Side-chain swaps in a minibinder against a cold-shock domain-containing protein

The target is a cold-shock domain-containing protein from Ignavibacteria.

Target sequence: MEPLDFCRVKKIDTKGFGFLKSLHYPSDIFFHFSQIKKEEFREKLNDMKRGEFFLFFISKQQKDGRRKVAELYYSLDTVPGEYLQPFAERILAEFESGKTNIFDLIFVFNEFRRINFLTEELLTKILSSKRIAALPTTILPHLTANEIPLFKSILHFDELKTRPFWYDDFNN

Starting binder sequence: SKEKIKKAFDELWKLVEKFSKSSPDIKRIYDNYDFFKKQFDEALAENDRYKLIDLLRILVEALKSKPKHAKTFKKKADAVDDL

Predicted starting complex, target first:
Amino acid sequence: MEPLDFCRVKKIDTKGFGFLKSLHYPSDIFFHFSQIKKEEFREKLNDMKRGEFFLFFISKQQKDGRRKVAELYYSLDTVPGEYLQPFAERILAEFESGKTNIFDLIFVFNEFRRINFLTEELLTKILSSKRIAALPTTILPHLTANEIPLFKSILHFDELKTRPFWYDDFNN
Amino acid sequence: SKEKIKKAFDELWKLVEKFSKSSPDIKRIYDNYDFFKKQFDEALAENDRYKLIDLLRILVEALKSKPKHAKTFKKKADAVDDL
């Protein structure tokens, strides 16, 4: 089974194709924009203007050795469920190694919540990340009121000896 | 390179200063220069490339909250991700 992949799309080439970075493979993945359905394309162009054009995809190796996008998913709710747990494990591992930027992780976090995949275990793993804990202001606006006590516990918030600049953000 | 990353921080900080007068979120970052500068200088000394990129990205994301400049700051975000 080919693994689920994920990439931010930053630019459309004048020829209508491009290459996607992969969580799994060192070589970039060939992608042609004609693979996007016509009704979705306009929305994806608007997302790109805001830096929010993301694709979830499956790739396959071709006879010439090049890896090409074989399946596209515009959101996680259309991805077969068997891919979701391995994908969550992979993106957390890539994030902990420093390869996934924090804002791409937050996008995926919001997708997990939207599709009801954000279990208490997964939430705890994300909030326990050293990168997230070092800069709580990045994810804090994306947490519900019920999730704040968990994050405070992970940060040892009530035991902080000096007040970091983000301290009062937990009261808003 | 370290020189490009240092230049990116200085350029972004000038923008943080400029827009701090019209945005409370940006002003809070501006008022905490010592924190961000210390974190940045420590990451430089340790050659922690990804922490440097994370710090620069945080500045860009705050600046993107200004809708009339969103396209410009999207370009800066993309450039930071490529450092």

All structures and outcomes described here are a model's predictions, and none has been verified by measurement.

Design 1. E61V reduced predicted binding relative to the starting design. In binder helix 3, E61 had rested against the target's F103, and with valine the model could not place the binder reliably. A short, branched side chain may lack the reach or the charge this position needs. The start remained the working design.

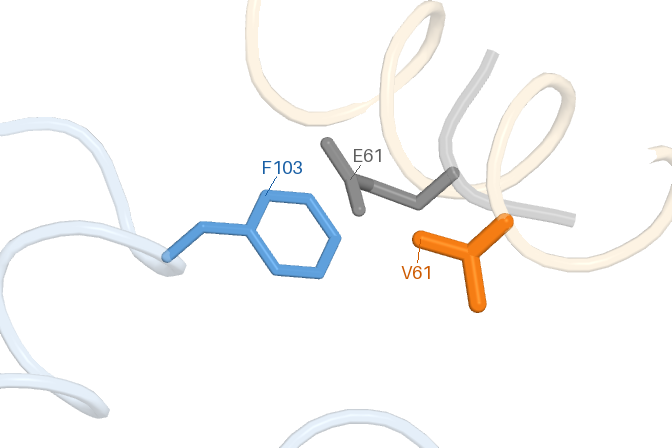
E61V beside target F103, with the old side chain in gray, the new one in orange and target residues in blue, as in all the close-ups. Each close-up shows one of several predicted models, with close polar atoms joined by dashes; a bond that most other predictions lack is treated as absent in the text.

Design 2. Y50N was far inferior by the score and was dropped. The tyrosine, also in helix 3, had lain against target G98, whereas the variant had no dependable docking position. Glycine leaves the backbone exposed for a flat ring to cover, which a small amide probably could not do.

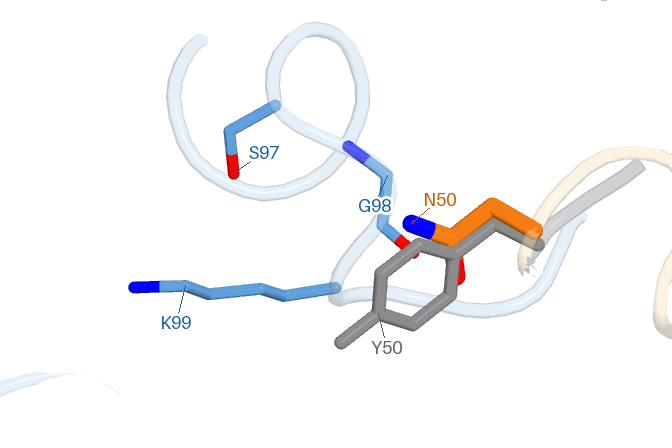
Y50N laid onto the earlier design's pose, with target S97, G98 and K99.

Design 3. With L56M, predicted binding was reduced, so leucine stayed. L56 in helix 3 had no consistent contact with the target, yet the variant's placement became uncertain. The contacts did not explain this, though the more flexible methionine may have altered the binder's own packing.

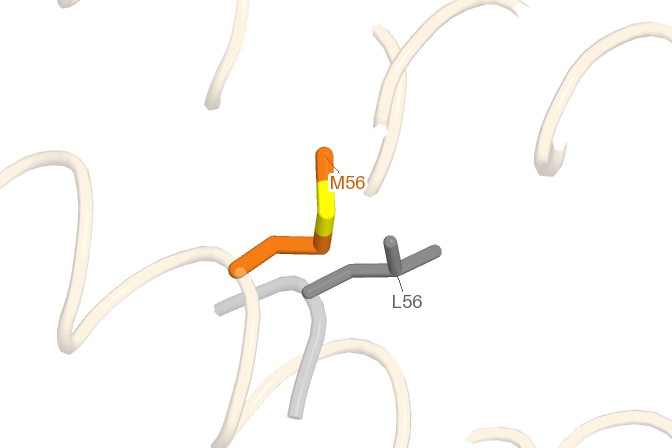
L56M, with no target residue near enough to be drawn.

Design 4. R57H greatly improved predicted binding and became the working design. In helix 3, the arginine had touched target F103 but held its positive charge near target R8. Histidine kept the F103 contact and also lay against target N101, forming a hydrogen bond with it. A compact, mostly neutral ring plausibly relieved the repulsion while supplying a polar partner. In helix 2, binder R28 gained contact with target F165, and binder F35 traded target L135 for P164.

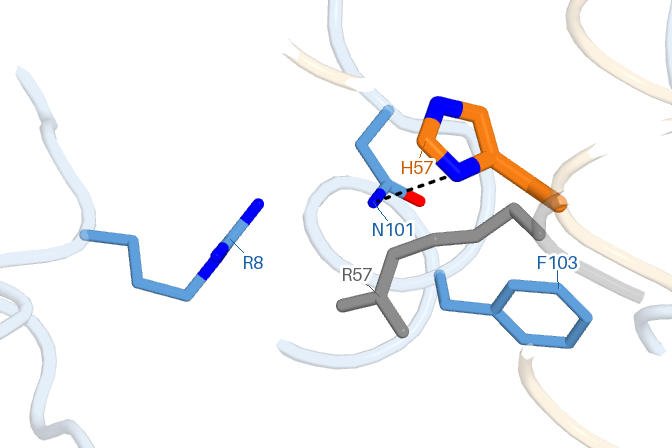
R57H with target R8, N101 and F103.

Design 5. F36Y was superior by the score and was carried forward alongside H57. Both the old and the new ring in helix 2 leaned on target F165, while binder F35 lost its contact with target P164. The aromatic pairing survived, but no new hydrogen bond appeared to account for the gain.

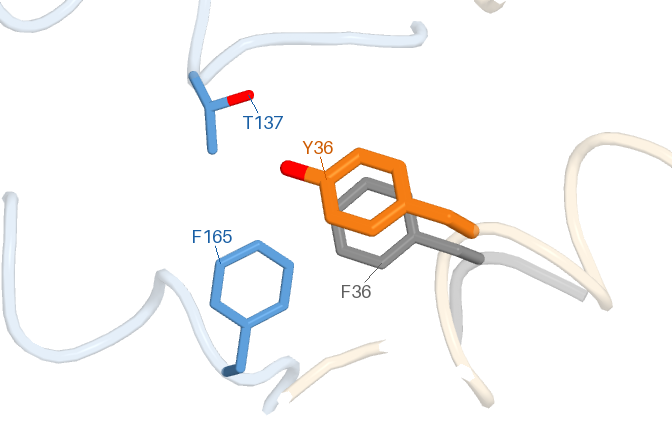
F36Y with target T137 and F165.

Design 6. D54Y sharply reduced predicted binding and was not kept. In the working design, this helix 3 aspartate touched target I102 and formed a salt bridge with target R131. Tyrosine left the model unsure of the complex, probably because it removed the complementary charge and put a bulky ring where a short side chain had fitted.

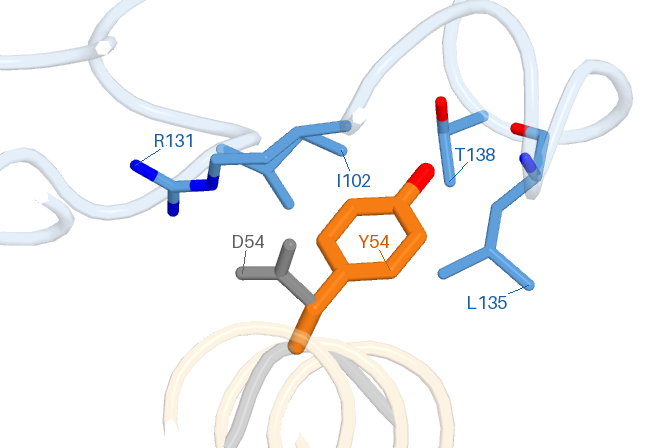
D54Y laid onto the earlier design's pose, with target I102, R131, L135 and T138.

Design 7. Y36L proved far inferior by the score, and tyrosine was retained. Y36 had met target F165, but no reliable binding arrangement emerged with leucine. Since phenylalanine and tyrosine had both supported that contact, the position seemed to need an aromatic face, with hydrophobicity alone being insufficient.

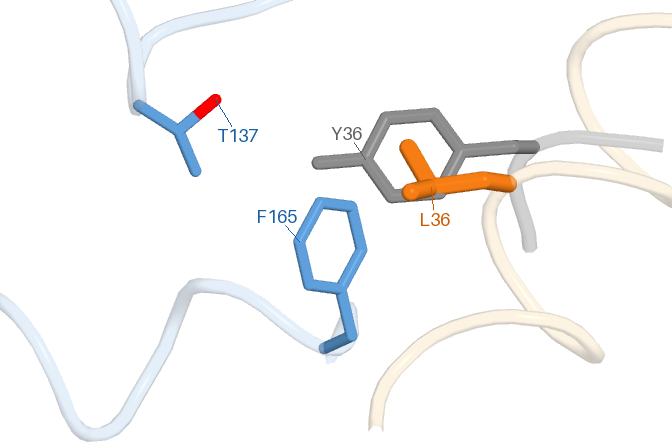
Y36L with target T137 and F165.

Design 8. A77F improved predicted binding and joined H57 and Y36 in the working design. Neither alanine nor phenylalanine at this helix 4 position made lasting contact with the target. Elsewhere, binder E61 gained a salt bridge to target R50, binder K64 met target E52, and binder P67 met target K49. The larger side chain may have acted indirectly, adjusting how helices 3 and 4 were presented.

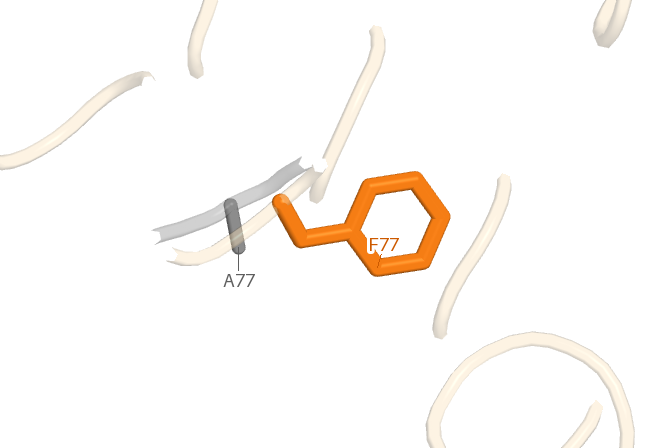
A77F, with no target residue within drawing range.

Design 9. Predicted binding was greatly reduced by Q39A, which was discarded. Q39 in helix 2 had only grazed target A134, and alanine made no persistent contact. The binder shifted: its Y50 came against target R131, while its R28 and N32 left target F165 and its F35 left target W166. The glutamine may have helped seat helix 2, a larger role than its faint contact suggested.

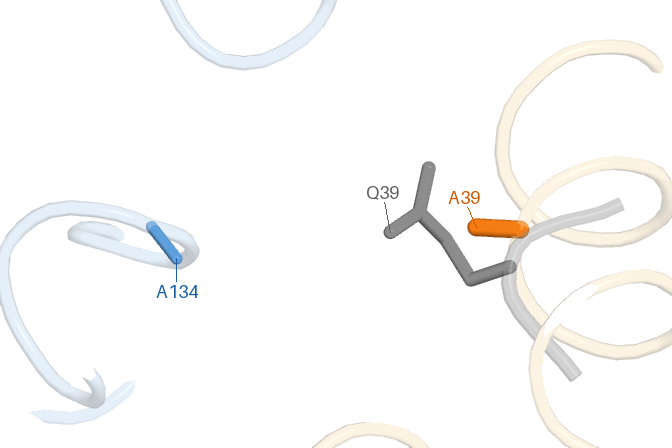
Q39A with target A134.

Design 10. E61S was far inferior by the score, leaving the working design as it was. By now E61 both touched target F103 and paired with target R50, and with serine the binder's placement was unresolved. Like valine, serine is short and uncharged, so it probably could not serve both partners.

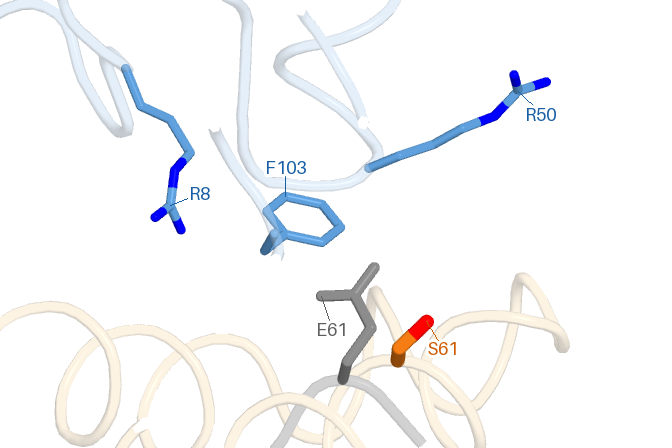
E61S with target R8, R50 and F103.

Design 11. Y50Q caused a large reduction in predicted binding and was set aside. In the working design, Y50 covered target S97 and G98 and hydrogen-bonded to the S97 backbone. Glutamine, like asparagine, yielded no trustworthy complex. Both amides can form hydrogen bonds, which suggested that the ring's shape and reach mattered too.

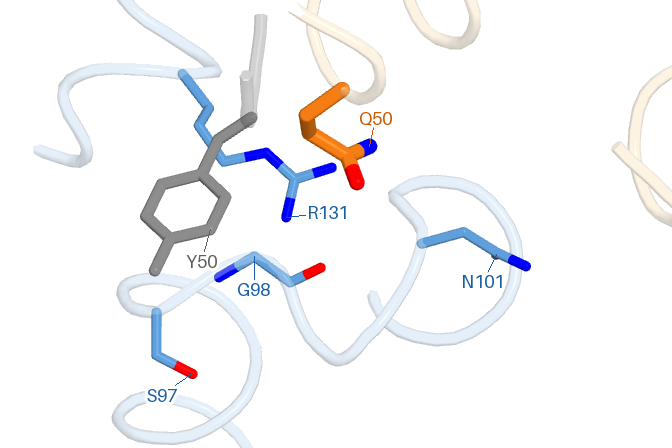
Y50Q with target S97, G98, N101 and R131.

Design 12. K64Y came out inferior by the score, so lysine was kept. In helix 3, K64 had lain against target E52 and formed a salt bridge with it, and had made a backbone hydrogen bond to target R50, although its charge sat near target R8. Tyrosine simply rested against R50, while binder K74 took up a salt bridge with E52. That new pairing and the relief of repulsion apparently did not make up for the lysine's lost interactions.

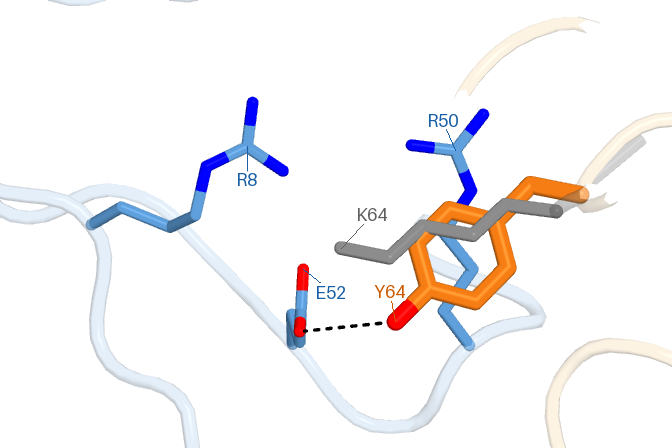
K64Y with target R8, R50 and E52.

Design 13. H57K strongly reduced predicted binding, and histidine stayed. Lysine still touched target F103 but gave up the hydrogen bond and contact with target N101, and it returned a positive charge to the vicinity of target R8. The binder moved, separating its K64 from target E52 and its P67 from target K49. Lysine and arginine both trailed histidine, consistent with a site that disfavors long, positive side chains.

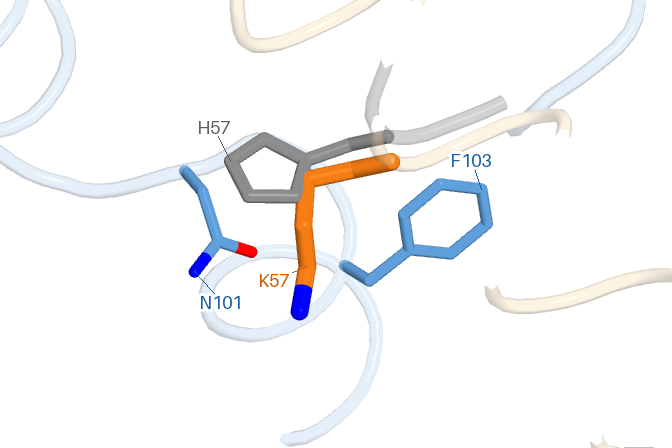
H57K with target N101 and F103.

Design 14. By the score, R28M was far inferior, and it was not adopted. R28 in helix 2 had lain along target F165 and formed a salt bridge with target D169. With methionine, the model found no convincing placement. Methionine offers a long nonpolar chain but cannot pair with aspartate, so the lost charge was a likely cause.

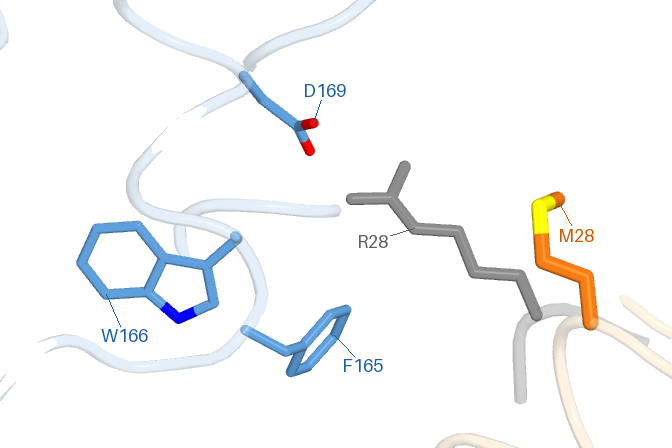
R28M laid onto the earlier design's pose, with target F165, W166 and D169.

Design 15. K74V reduced predicted binding and was passed over. From helix 4, the lysine had hydrogen-bonded to the backbone of target K10. Valine made no regular target contact, and binder K64 no longer lay against target E52. Valine is short and has no side-chain donor, which probably loosened this edge of the interface.

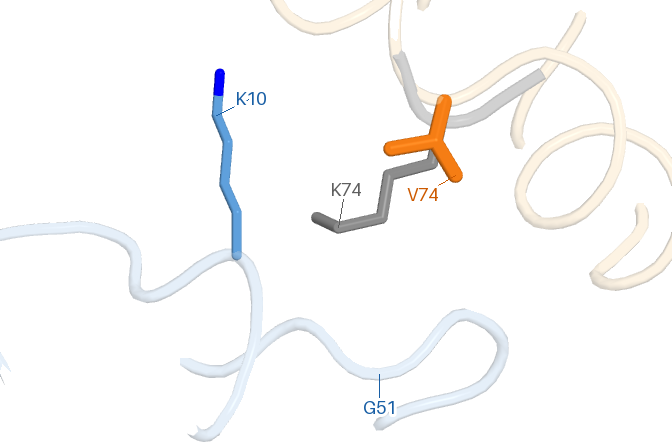
K74V with target K10 and G51.

Design 16. E61L was far inferior by the score, so glutamate remained. E61 had linked target R50 and F103, whereas leucine left the docking uncertain. Leucine might have been expected to suit the phenylalanine, but it trailed glutamate as valine and serine had. The results together pointed to a need for glutamate's combination of length and negative charge.

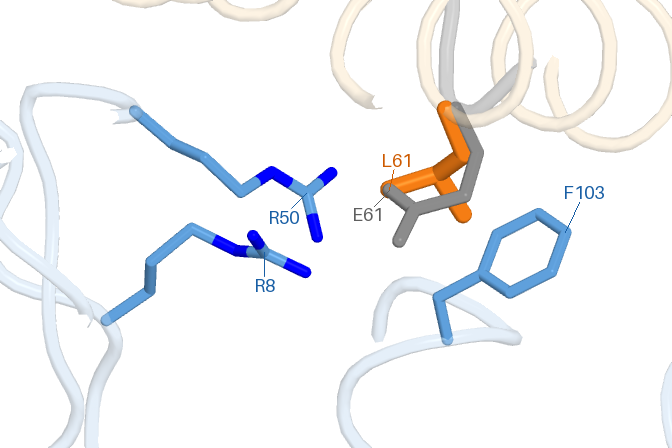
E61L laid onto the earlier design's pose, with target R8, R50 and F103.

The best design overall was design 8, carrying R57H+F36Y+A77F. It was far superior to the start by the score, and its interface was predicted with confidence.

Final binder sequence: SKEKIKKAFDELWKLVEKFSKSSPDIKRIYDNYDFYKKQFDEALAENDRYKLIDLLHILVEALKSKPKHAKTFKKKFDAVDDL

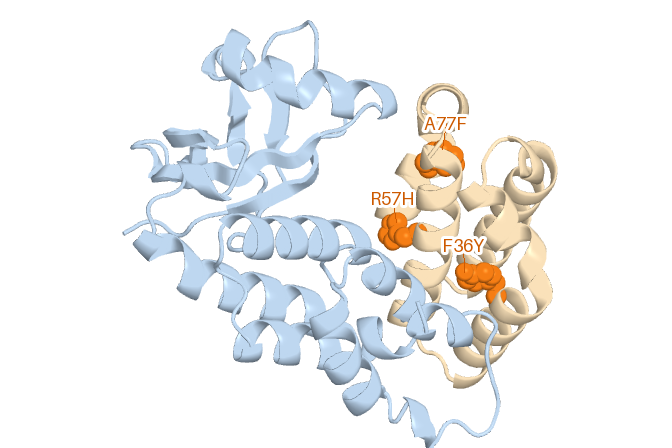
The whole final complex, with the target in pale blue, the binder in pale orange and the side chains that differ from the start as orange spheres.

The predictions favored a binder that covered the target's exposed aromatic residues and matched the polar groups around them. Near target F103, they favored histidine at binder position 57 to hydrogen-bond with target N101, and glutamate at 61 to reach target R50. At target F165, they favored an aromatic ring at binder 36, preferably tyrosine, and arginine at 28 to pair with target D169. Binder N32, F35, L55 and I58 added contacts around target F103, L135 and F165 but were never swapped.

Around these patches, the model preferred tyrosine at binder 50 over target S97 and G98, aspartate at 54 opposite target R131, and lysines at 64 and 74 for target E52 and the K10 backbone. Binder Q39, L56 and F77 were also preferred despite little or no direct contact.

The predictions argued against a positive charge at binder 57 near target R8, against replacing the rings at 36 and 50 with smaller nonaromatic side chains, and against exchanging the charged residues at 28, 54, 61, 64 and 74 for neutral ones, even where a hydrophobic neighbor on the target made the swap look attractive.